Target, a cysteine-rich CPCC domain-containing protein from Exiguobacterium: MKPNDPYYICPVCGCNKLEDPPYYEHFAGSNEICPCCGFEFGVDDFDCVEIDMKQLSDEEIIKQAHEIYRQNWINHQFRLFDPSKFRESEKSGNRLNVDVALKQLQRINCRT

Starting minibinder, 65 residues: SEKEKIEKLLKEFSEEVKKAGKKINRKRVKEFYLKNIKLFAESREFRRMSQKTMRELREYFRALQ

Modelled complex:
Amino acid sequence: MKPNDPYYICPVCGCNKLEDPPYYEHFAGSNEICPCCGFEFGVDDFDCVEIDMKQLSDEEIIKQAHEIYRQNWINHQFRLFDPSKFRESEKSGNRLNVDVALKQLQRINCRT
Amino acid sequence: SEKEKIEKLLKEFSEEVKKAGKKINRKRVKEFYLKNIKLFAESREFRRMSQKTMRELREYFRALQ
Repeated sequence: MKPNDPYYICPVCGCNKLEDPPYYEHFAGSNEICPCCGFEFGVDDFDCVEIDMKQLSDEEIIKQAHEIYRQNWINHQFRLFDPSKFRESEKSGNRLNVDVALKQLQRINCRT
Repeated sequence: SEKEKIEKLLKEFSEEVKKAGKKINRKRVKEFYLKNIKLFAESREFRRMSQKTMRELREYFRALQ
């Protein structure tokens, strides 16, 4: 067994500091909270969606919730949920540096 | 009924989490998922109700602070 498990990547903002996977099989949320964007997996998935959820699959609802949350995080200038998890070289005050944020978004294949 | 069984299961999980500490314990979440993997796979109602339960737990612990 590895002495340290690899970190997991946040599907919302691309942060690579998650200690647990965001979801287990069947989109069962882990209740992990991304230290970067603050998304809580299994909780915030349905708070961000105002569309008729009965007509969408769980996967579609979750993807839409991630997109809405991601745009809000970007619009609030990459504000960090838990700045203590980030090196001073990665942030300015309580905000992730733009170059780091862009690299994170590229990691999850999200472009503006 | 199936709904009543789901409600009982989630209530028991919720009470267990509340007794365990000041925040949601992710180890207990993982154990709950593994124990109930068939319900997660087969029941949209269970998935929706469990997500509601997790939201209510978050609000519960937030109110304690």

The site mixes acidic side chains with aromatic and aliphatic patches. The binder's second helix lies against the target's Tyr24, His26, Ala28 and Asn31, while its third helix faces the target's Val43, Phe46 and nearby carboxylates. All structures and binding effects here are predictions, and none has been measured. Each step mutates the best binder so far, called the parent sequence, and is compared with it.

## Step 1: Arg26→Tyr

Binder Arg26, in helix 2, forms salt bridges with the target's Glu19, Asp20 and Glu32. Tyrosine is predicted to be tolerated, with no gain, so the parent sequence stays. The ring only grazes target Asn31, but the binder shifts and its Lys30 pairs with target Asp20, which may offset the lost bridges.

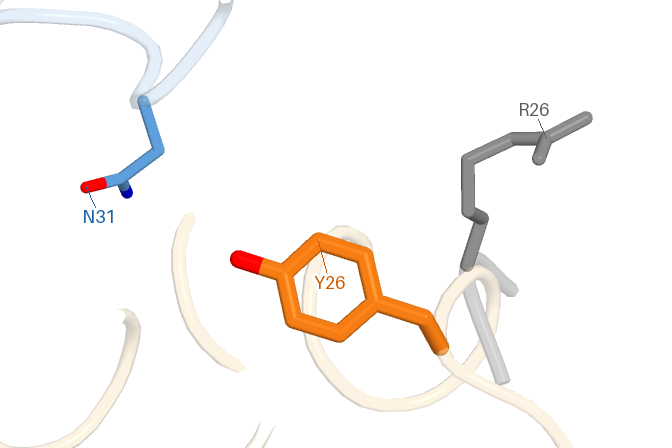
Arg26→Tyr near target Asn31, with the old binder laid onto the new pose (old side chain gray, new one orange, target residues blue). These views use one predicted model apiece and draw its polar contacts as dashes; some don't hold up in repeat predictions, and the text doesn't count them.

## Step 2: Tyr33→Phe

Tyr33, in binder helix 2, rests against the target's Tyr24, Glu25 and Ala28 and hydrogen-bonds to the Glu25 backbone. The predicted effect of phenylalanine is negative, and it is dropped. The variant cannot be placed reliably. Possibly a ring this large fits here only when a hydroxyl ties it to the target.

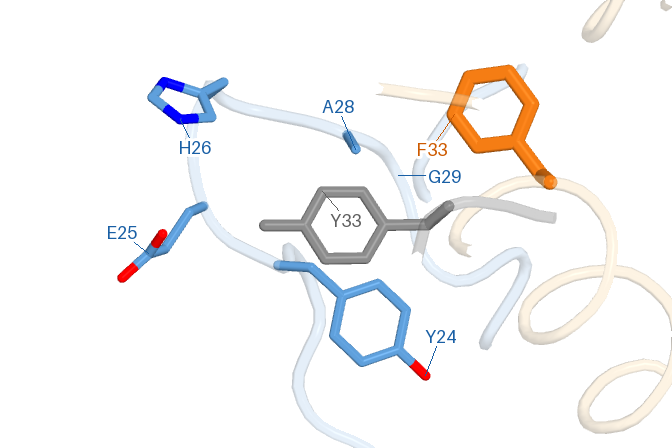
Tyr33→Phe laid onto the parent's pose, near target Tyr24, Glu25 and Ala28.

## Step 3: Arg44→His

In helix 3, binder Arg44 hydrogen-bonds to the backbone of target Met53 and Leu56 and pairs with target Asp58. Histidine is predicted to be damaging, so arginine stays. No dependable pose emerges, perhaps because a shorter, mostly neutral side chain cannot span both the backbone and the carboxylate.

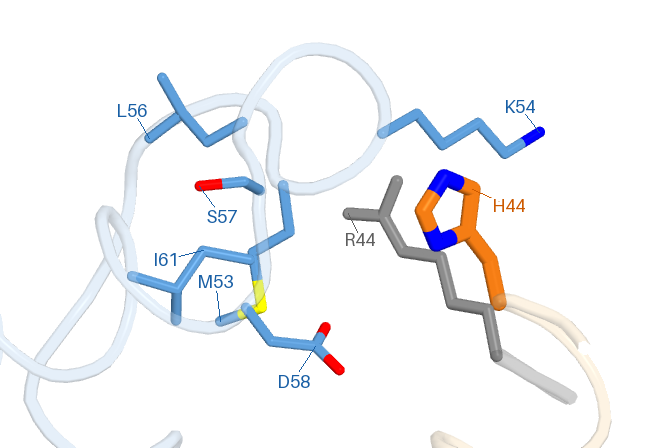
Arg44→His laid onto the parent's pose, near target Met53, Leu56 and Asp58.

## Step 4: Phe40→Leu

Binder Phe40, in helix 2, covers target Ala28. Leucine has a negative predicted effect and is not kept. The binding mode becomes uncertain; a broad ring may cover this small target residue better than a branched chain can.

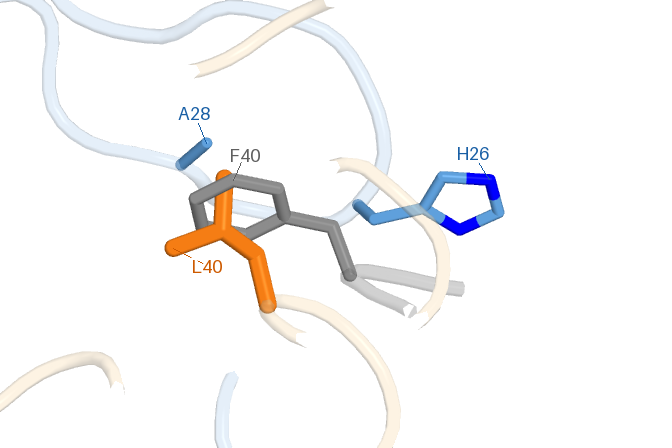
Phe40→Leu beside target His26 and Ala28.

## Step 5: Gln51→Arg

Binder Gln51 sits in helix 3 against target Phe46. The predicted effect of arginine is neutral, leaving the parent sequence unchanged. Arg51 keeps that contact and bridges to target Asp58, but binder Arg48 loses both of these partners. One arginine seems simply to take over from the other.

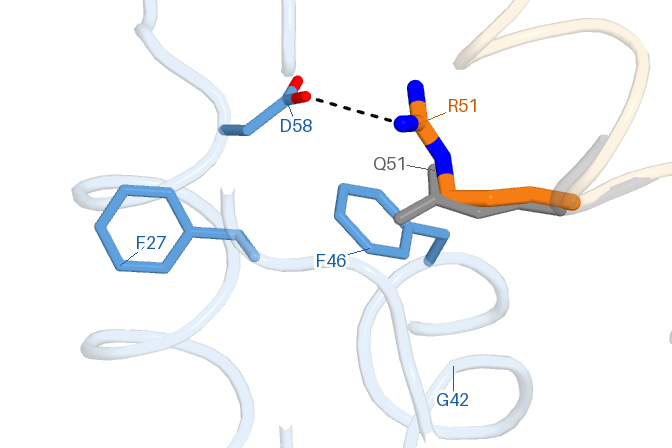
Gln51→Arg with target Phe46 and Asp58.

## Step 6: Gln51→Trp

The same glutamine, next to target Phe46, now becomes tryptophan. This is predicted to be advantageous and gives a new parent sequence. Trp51 lies against the target's Phe46, Met53 and Asp58. Binder Arg48 leaves Phe46 and gains contacts with target Met53 and the Leu56 backbone, while binder Arg44 adds a hydrogen bond to the backbone of target Lys54. The large indole probably buries nonpolar surface that glutamine and arginine leave open.

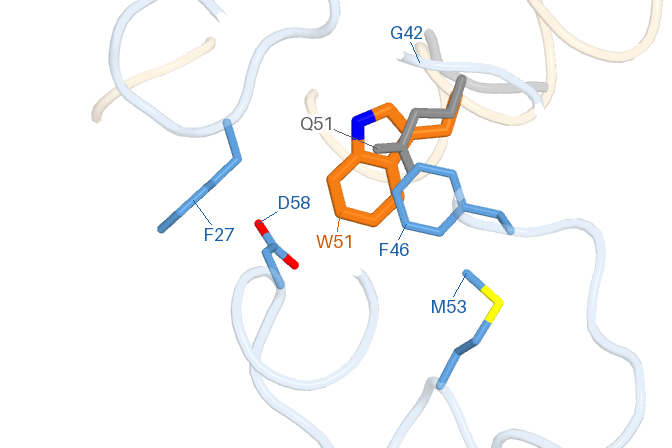
Gln51→Trp with target Phe46, Met53 and Asp58.

## Step 7: Ile37→Asp + Ala41→Lys + Ala63→Ser

In binder helix 2, Ile37 skims target Glu25 and His26, and Ala41 touches that same histidine. Ala63, in helix 3, has no lasting target contact. Together the mutations are predicted to be severely damaging, and they are discarded. There is no trustworthy pose to inspect. Lysine might crowd target His26, but the three effects cannot be separated.

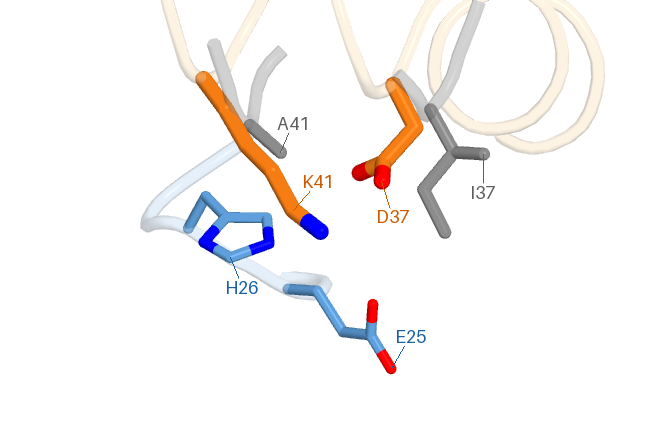
Ile37→Asp + Ala41→Lys beside target Glu25 and His26.

## Step 8: Ile24→Lys + Tyr33→Val + Ala41→Lys

Binder Ile24, in a loop, contacts target Asn31. Binder Tyr33 meets the target's Tyr24, Glu25 and Ala28, and binder Ala41 meets target His26. The predicted effect is negative, so the parent sequence stands. Lys24 finds no stable partner, Val33 keeps Tyr24 and Ala28 but loses Glu25, and Lys41 still touches His26, now joined by binder Ile37. Ala41→Lys is shared with the previous step, which makes it a suspect without proving it responsible.

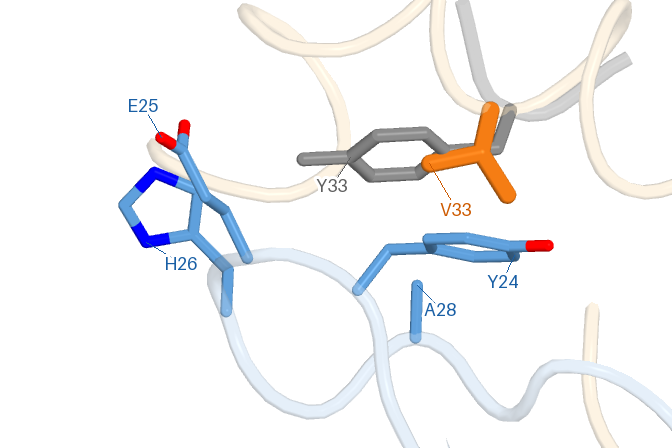
Tyr33→Val with target Tyr24, Glu25, His26 and Ala28.

## Step 9: Phe40→Tyr + Arg44→Lys + Arg55→Met

Binder Phe40 covers target Ala28, and binder Arg44 bonds to the target backbone at Met53, Lys54 and Leu56. Farther along helix 3, Arg55 pairs with target Asp47. The combination is predicted to be damaging and is set aside. Tyr40 adds contact with target His26, but Lys44 retains only the Leu56 bond, and Met55 trades the salt bridge for packing against target Phe46. The lost polar interactions plausibly outweigh the added packing.

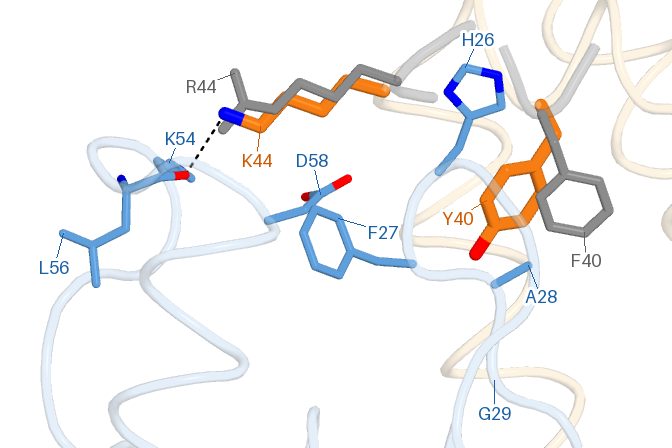
Phe40→Tyr + Arg44→Lys with target His26, Ala28, Lys54 and Leu56.

## Step 10: Tyr33→Val + Ile37→Asp + Arg48→Leu

Binder Tyr33 contacts the target's Tyr24, Glu25 and Ala28, while binder Ile37 brushes target Glu25 and His26. Arg48, in helix 3, bonds to the target backbone at Met53 and Leu56 and pairs with Asp58. The predicted effect is positive, and all three mutations enter the parent sequence.

Val33 stays against target Tyr24 and Ala28, whereas Asp37 and Leu48 make only glancing contacts. Binder Phe40 now reaches target His26, and binder Arg44 regains its bridge to target Asp58 while releasing Lys54. Removing Arg48 may ease competition among arginines for that aspartate, though no single mutation can be credited.

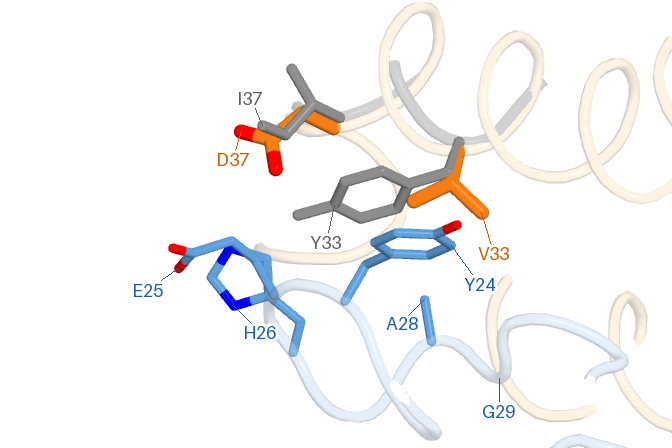
Tyr33→Val + Ile37→Asp with target Tyr24, Glu25, His26 and Ala28.

## Step 11: Phe40→Leu + Arg44→His + Arg47→His

Binder Phe40 lies over target His26 and Ala28. In helix 3, Arg44 and Arg47 both pair with target Asp58, and Arg44 also holds the nearby backbone. The predicted effect is strongly negative, and nothing is kept. No reliable complex is obtained. Two of these mutations were already unfavorable alone, and replacing both arginines probably leaves Asp58 without a charged partner.

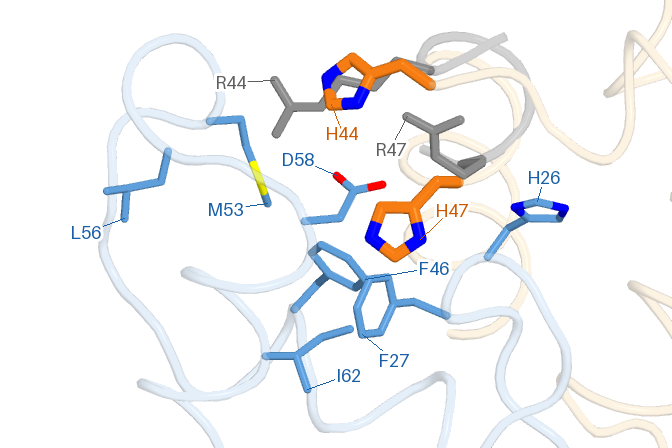
Arg44→His + Arg47→His laid onto the parent's pose, near target Met53, Leu56 and Asp58.

## Step 12: Arg58→Tyr

Late in helix 3, binder Arg58 bridges to the target's Glu40, Asp44 and Asp47 and leans on its Val43. Tyrosine is predicted to be highly damaging, so arginine remains. The variant has no well-defined pose. A neutral ring is presumably a poor substitute for a positive charge among clustered carboxylates.

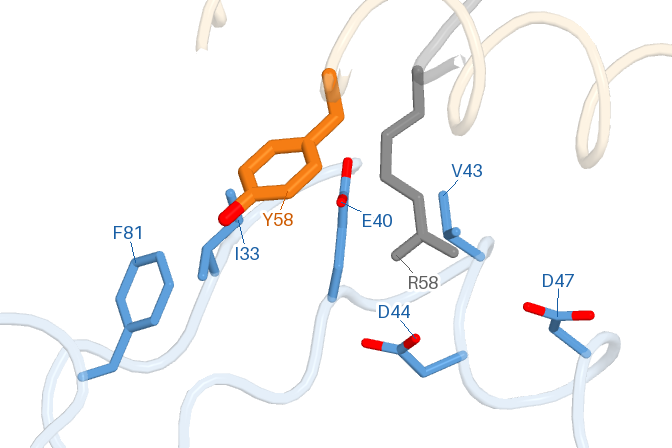
Arg58→Tyr with target Glu40, Val43, Asp44 and Asp47.

## Step 13: Arg47→Met

Binder Arg47 forms a salt bridge with target Asp58. Methionine has a large negative predicted effect and is rejected. The binder's placement becomes unclear. Since methionine keeps much of the length but none of the charge, the salt bridge is probably what matters.

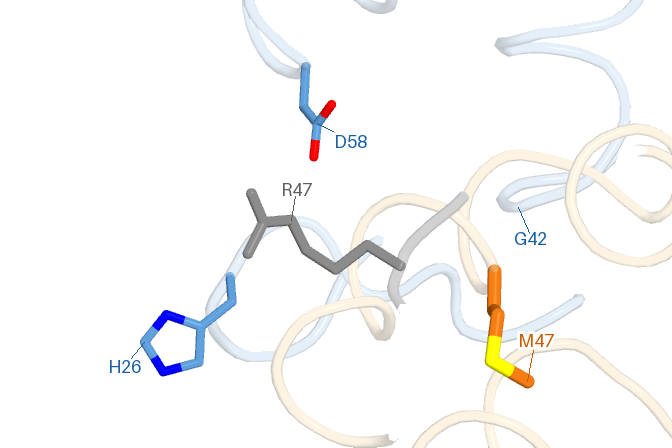
Arg47→Met laid onto the parent's pose, near target His26, Gly42 and Asp58.

## Step 14: Trp51→Ser

In the current parent sequence, Trp51 sits against target Val43 and Phe46 and hydrogen-bonds to the Val43 backbone. Serine is predicted to be damaging, and tryptophan is retained. Ser51 still touches Phe46 and bonds to the backbone of target Gly42, but binder Phe40 loses target His26 and binder Arg58 loses target Asp47. A hydrogen bond apparently cannot make up for the indole's bulk.

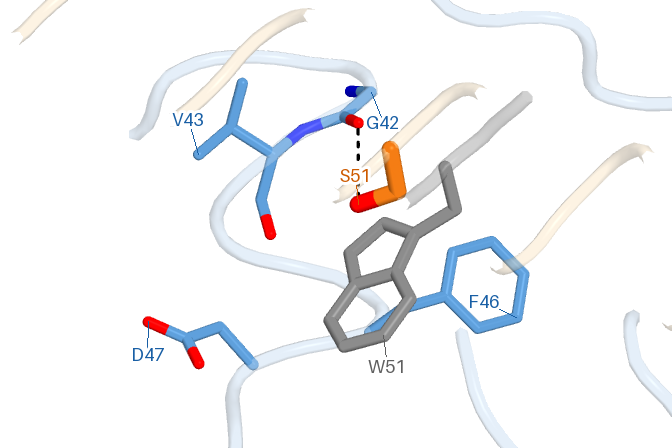
Trp51→Ser with target Gly42, Val43, Phe46 and Asp47.

## Step 15: Ala41→Lys + Arg44→Glu + Leu48→Arg

Binder Ala41 touches target His26, binder Arg44 engages target Met53, Leu56 and Asp58, and binder Leu48 just reaches target Phe46 and Asp58. The predicted effect is sharply negative, so the parent sequence holds. No convincing pose results. Glutamate could repel Asp58 and cannot donate hydrogen bonds to backbone carbonyls, although the other mutations may contribute.

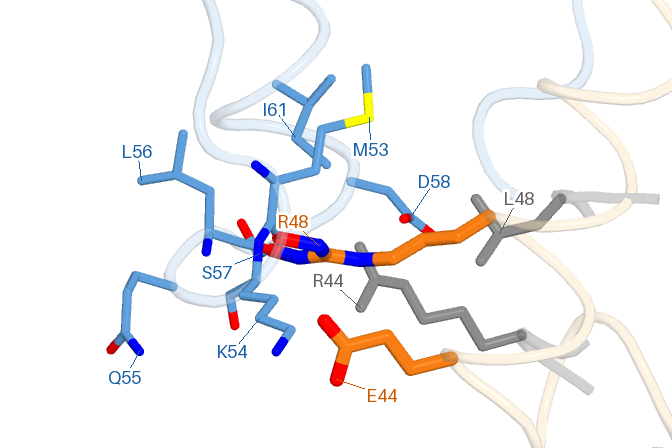
Arg44→Glu + Leu48→Arg with target Met53, Leu56 and Asp58.

## Step 16: Arg44→Pro

This time binder Arg44, with its bridge to target Asp58 and bonds to the target backbone, is changed alone. Proline is predicted to be very damaging and is not adopted. The complex cannot be modelled with confidence. Proline offers neither charge nor a hydrogen-bond donor, which likely explains the loss, and it may also disturb helix 3.

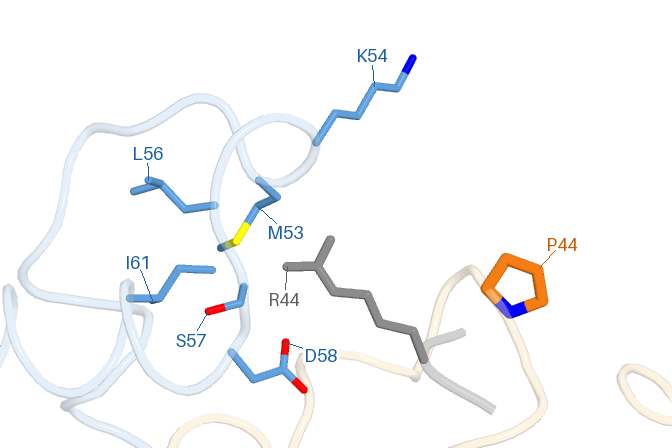
Arg44→Pro laid onto the parent's pose, near target Met53, Leu56 and Asp58.

## Step 17: Ile24→Ser

The binder's loop residue Ile24 rests on target Asn31. Serine is predicted to be tolerated but brings no benefit, so isoleucine stays. Ser24 makes no persistent contact, while binder Val29 picks up Asn31. This suggests that the isoleucine's packing is easily replaced.

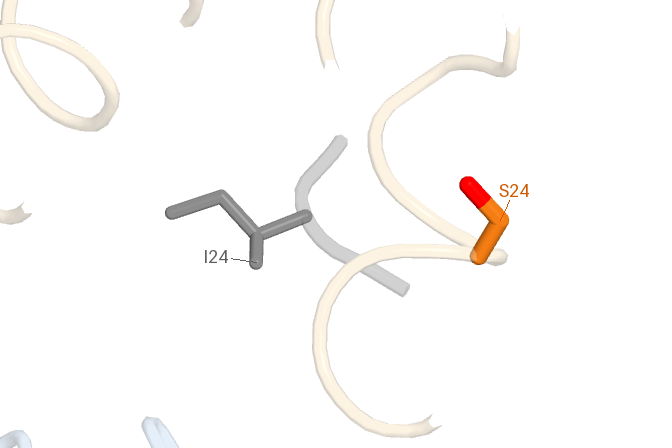
Ile24→Ser, with the old binder laid onto the new pose.

## Step 18: Ile24→Lys

The same isoleucine beside target Asn31 becomes lysine. The predicted effect is positive, and the mutation is kept. Lys24 packs against Asn31, hydrogen-bonds to it and forms a salt bridge with target Glu40. Binder Val29 also gains Asn31, and binder Leu48 settles onto target Met53. Length and charge probably let lysine reach an acid that isoleucine and serine cannot use. It found no partner in step 8, so its contribution may depend on the surrounding sequence.

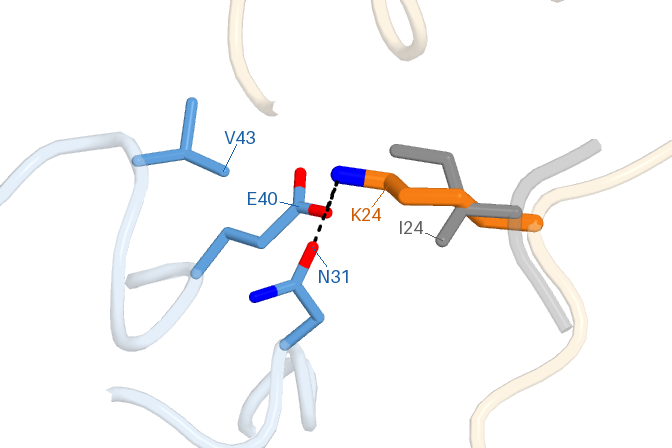
Ile24→Lys with target Asn31, Glu40 and Val43.

## The final design and what the target wants

The best design carries Ile24→Lys + Tyr33→Val + Ile37→Asp + Arg48→Leu + Gln51→Trp. It is predicted to be far better than the starting binder, with a confidently modelled interface.

Final sequence: SEKEKIEKLLKEFSEEVKKAGKKKNRKRVKEFVLKNDKLFAESREFRLMSWKTMRELREYFRALQ

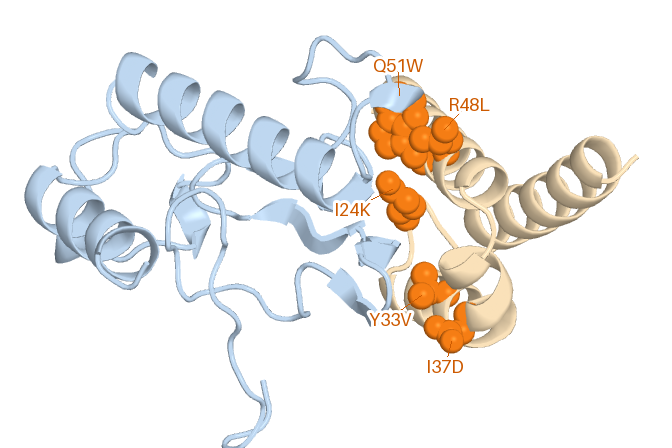
The final complex, with the target pale blue, the binder pale orange and side chains that differ from the start as orange spheres.

The predictions favor positive charges placed at particular target acids: binder Arg44 and Arg47 at target Asp58, binder Arg58 at target Glu40 and Asp44, and binder Lys24 at Glu40. Arg44 also bonds to the target backbone, and every variant replacing it fares worse. Binder Arg55 pairs with target Asp47 but is never tested alone. Charge does not help everywhere, since binder Arg26 can give way to tyrosine and an arginine at binder position 51 adds nothing.

For packing, the predictions favor a large aromatic at binder position 51, against target Val43 and Phe46, and phenylalanine at binder position 40, over target Ala28. The binder's Val33, Asp37 and Leu48 are supported only as a set.

On the binder, the changes to avoid are removing the charge at 44, 47 or 58, shrinking Trp51, and putting leucine at 40 or phenylalanine at 33. Alanine is also the safer choice at 41, because every combination with lysine there has a negative predicted effect, although that mutation is never isolated.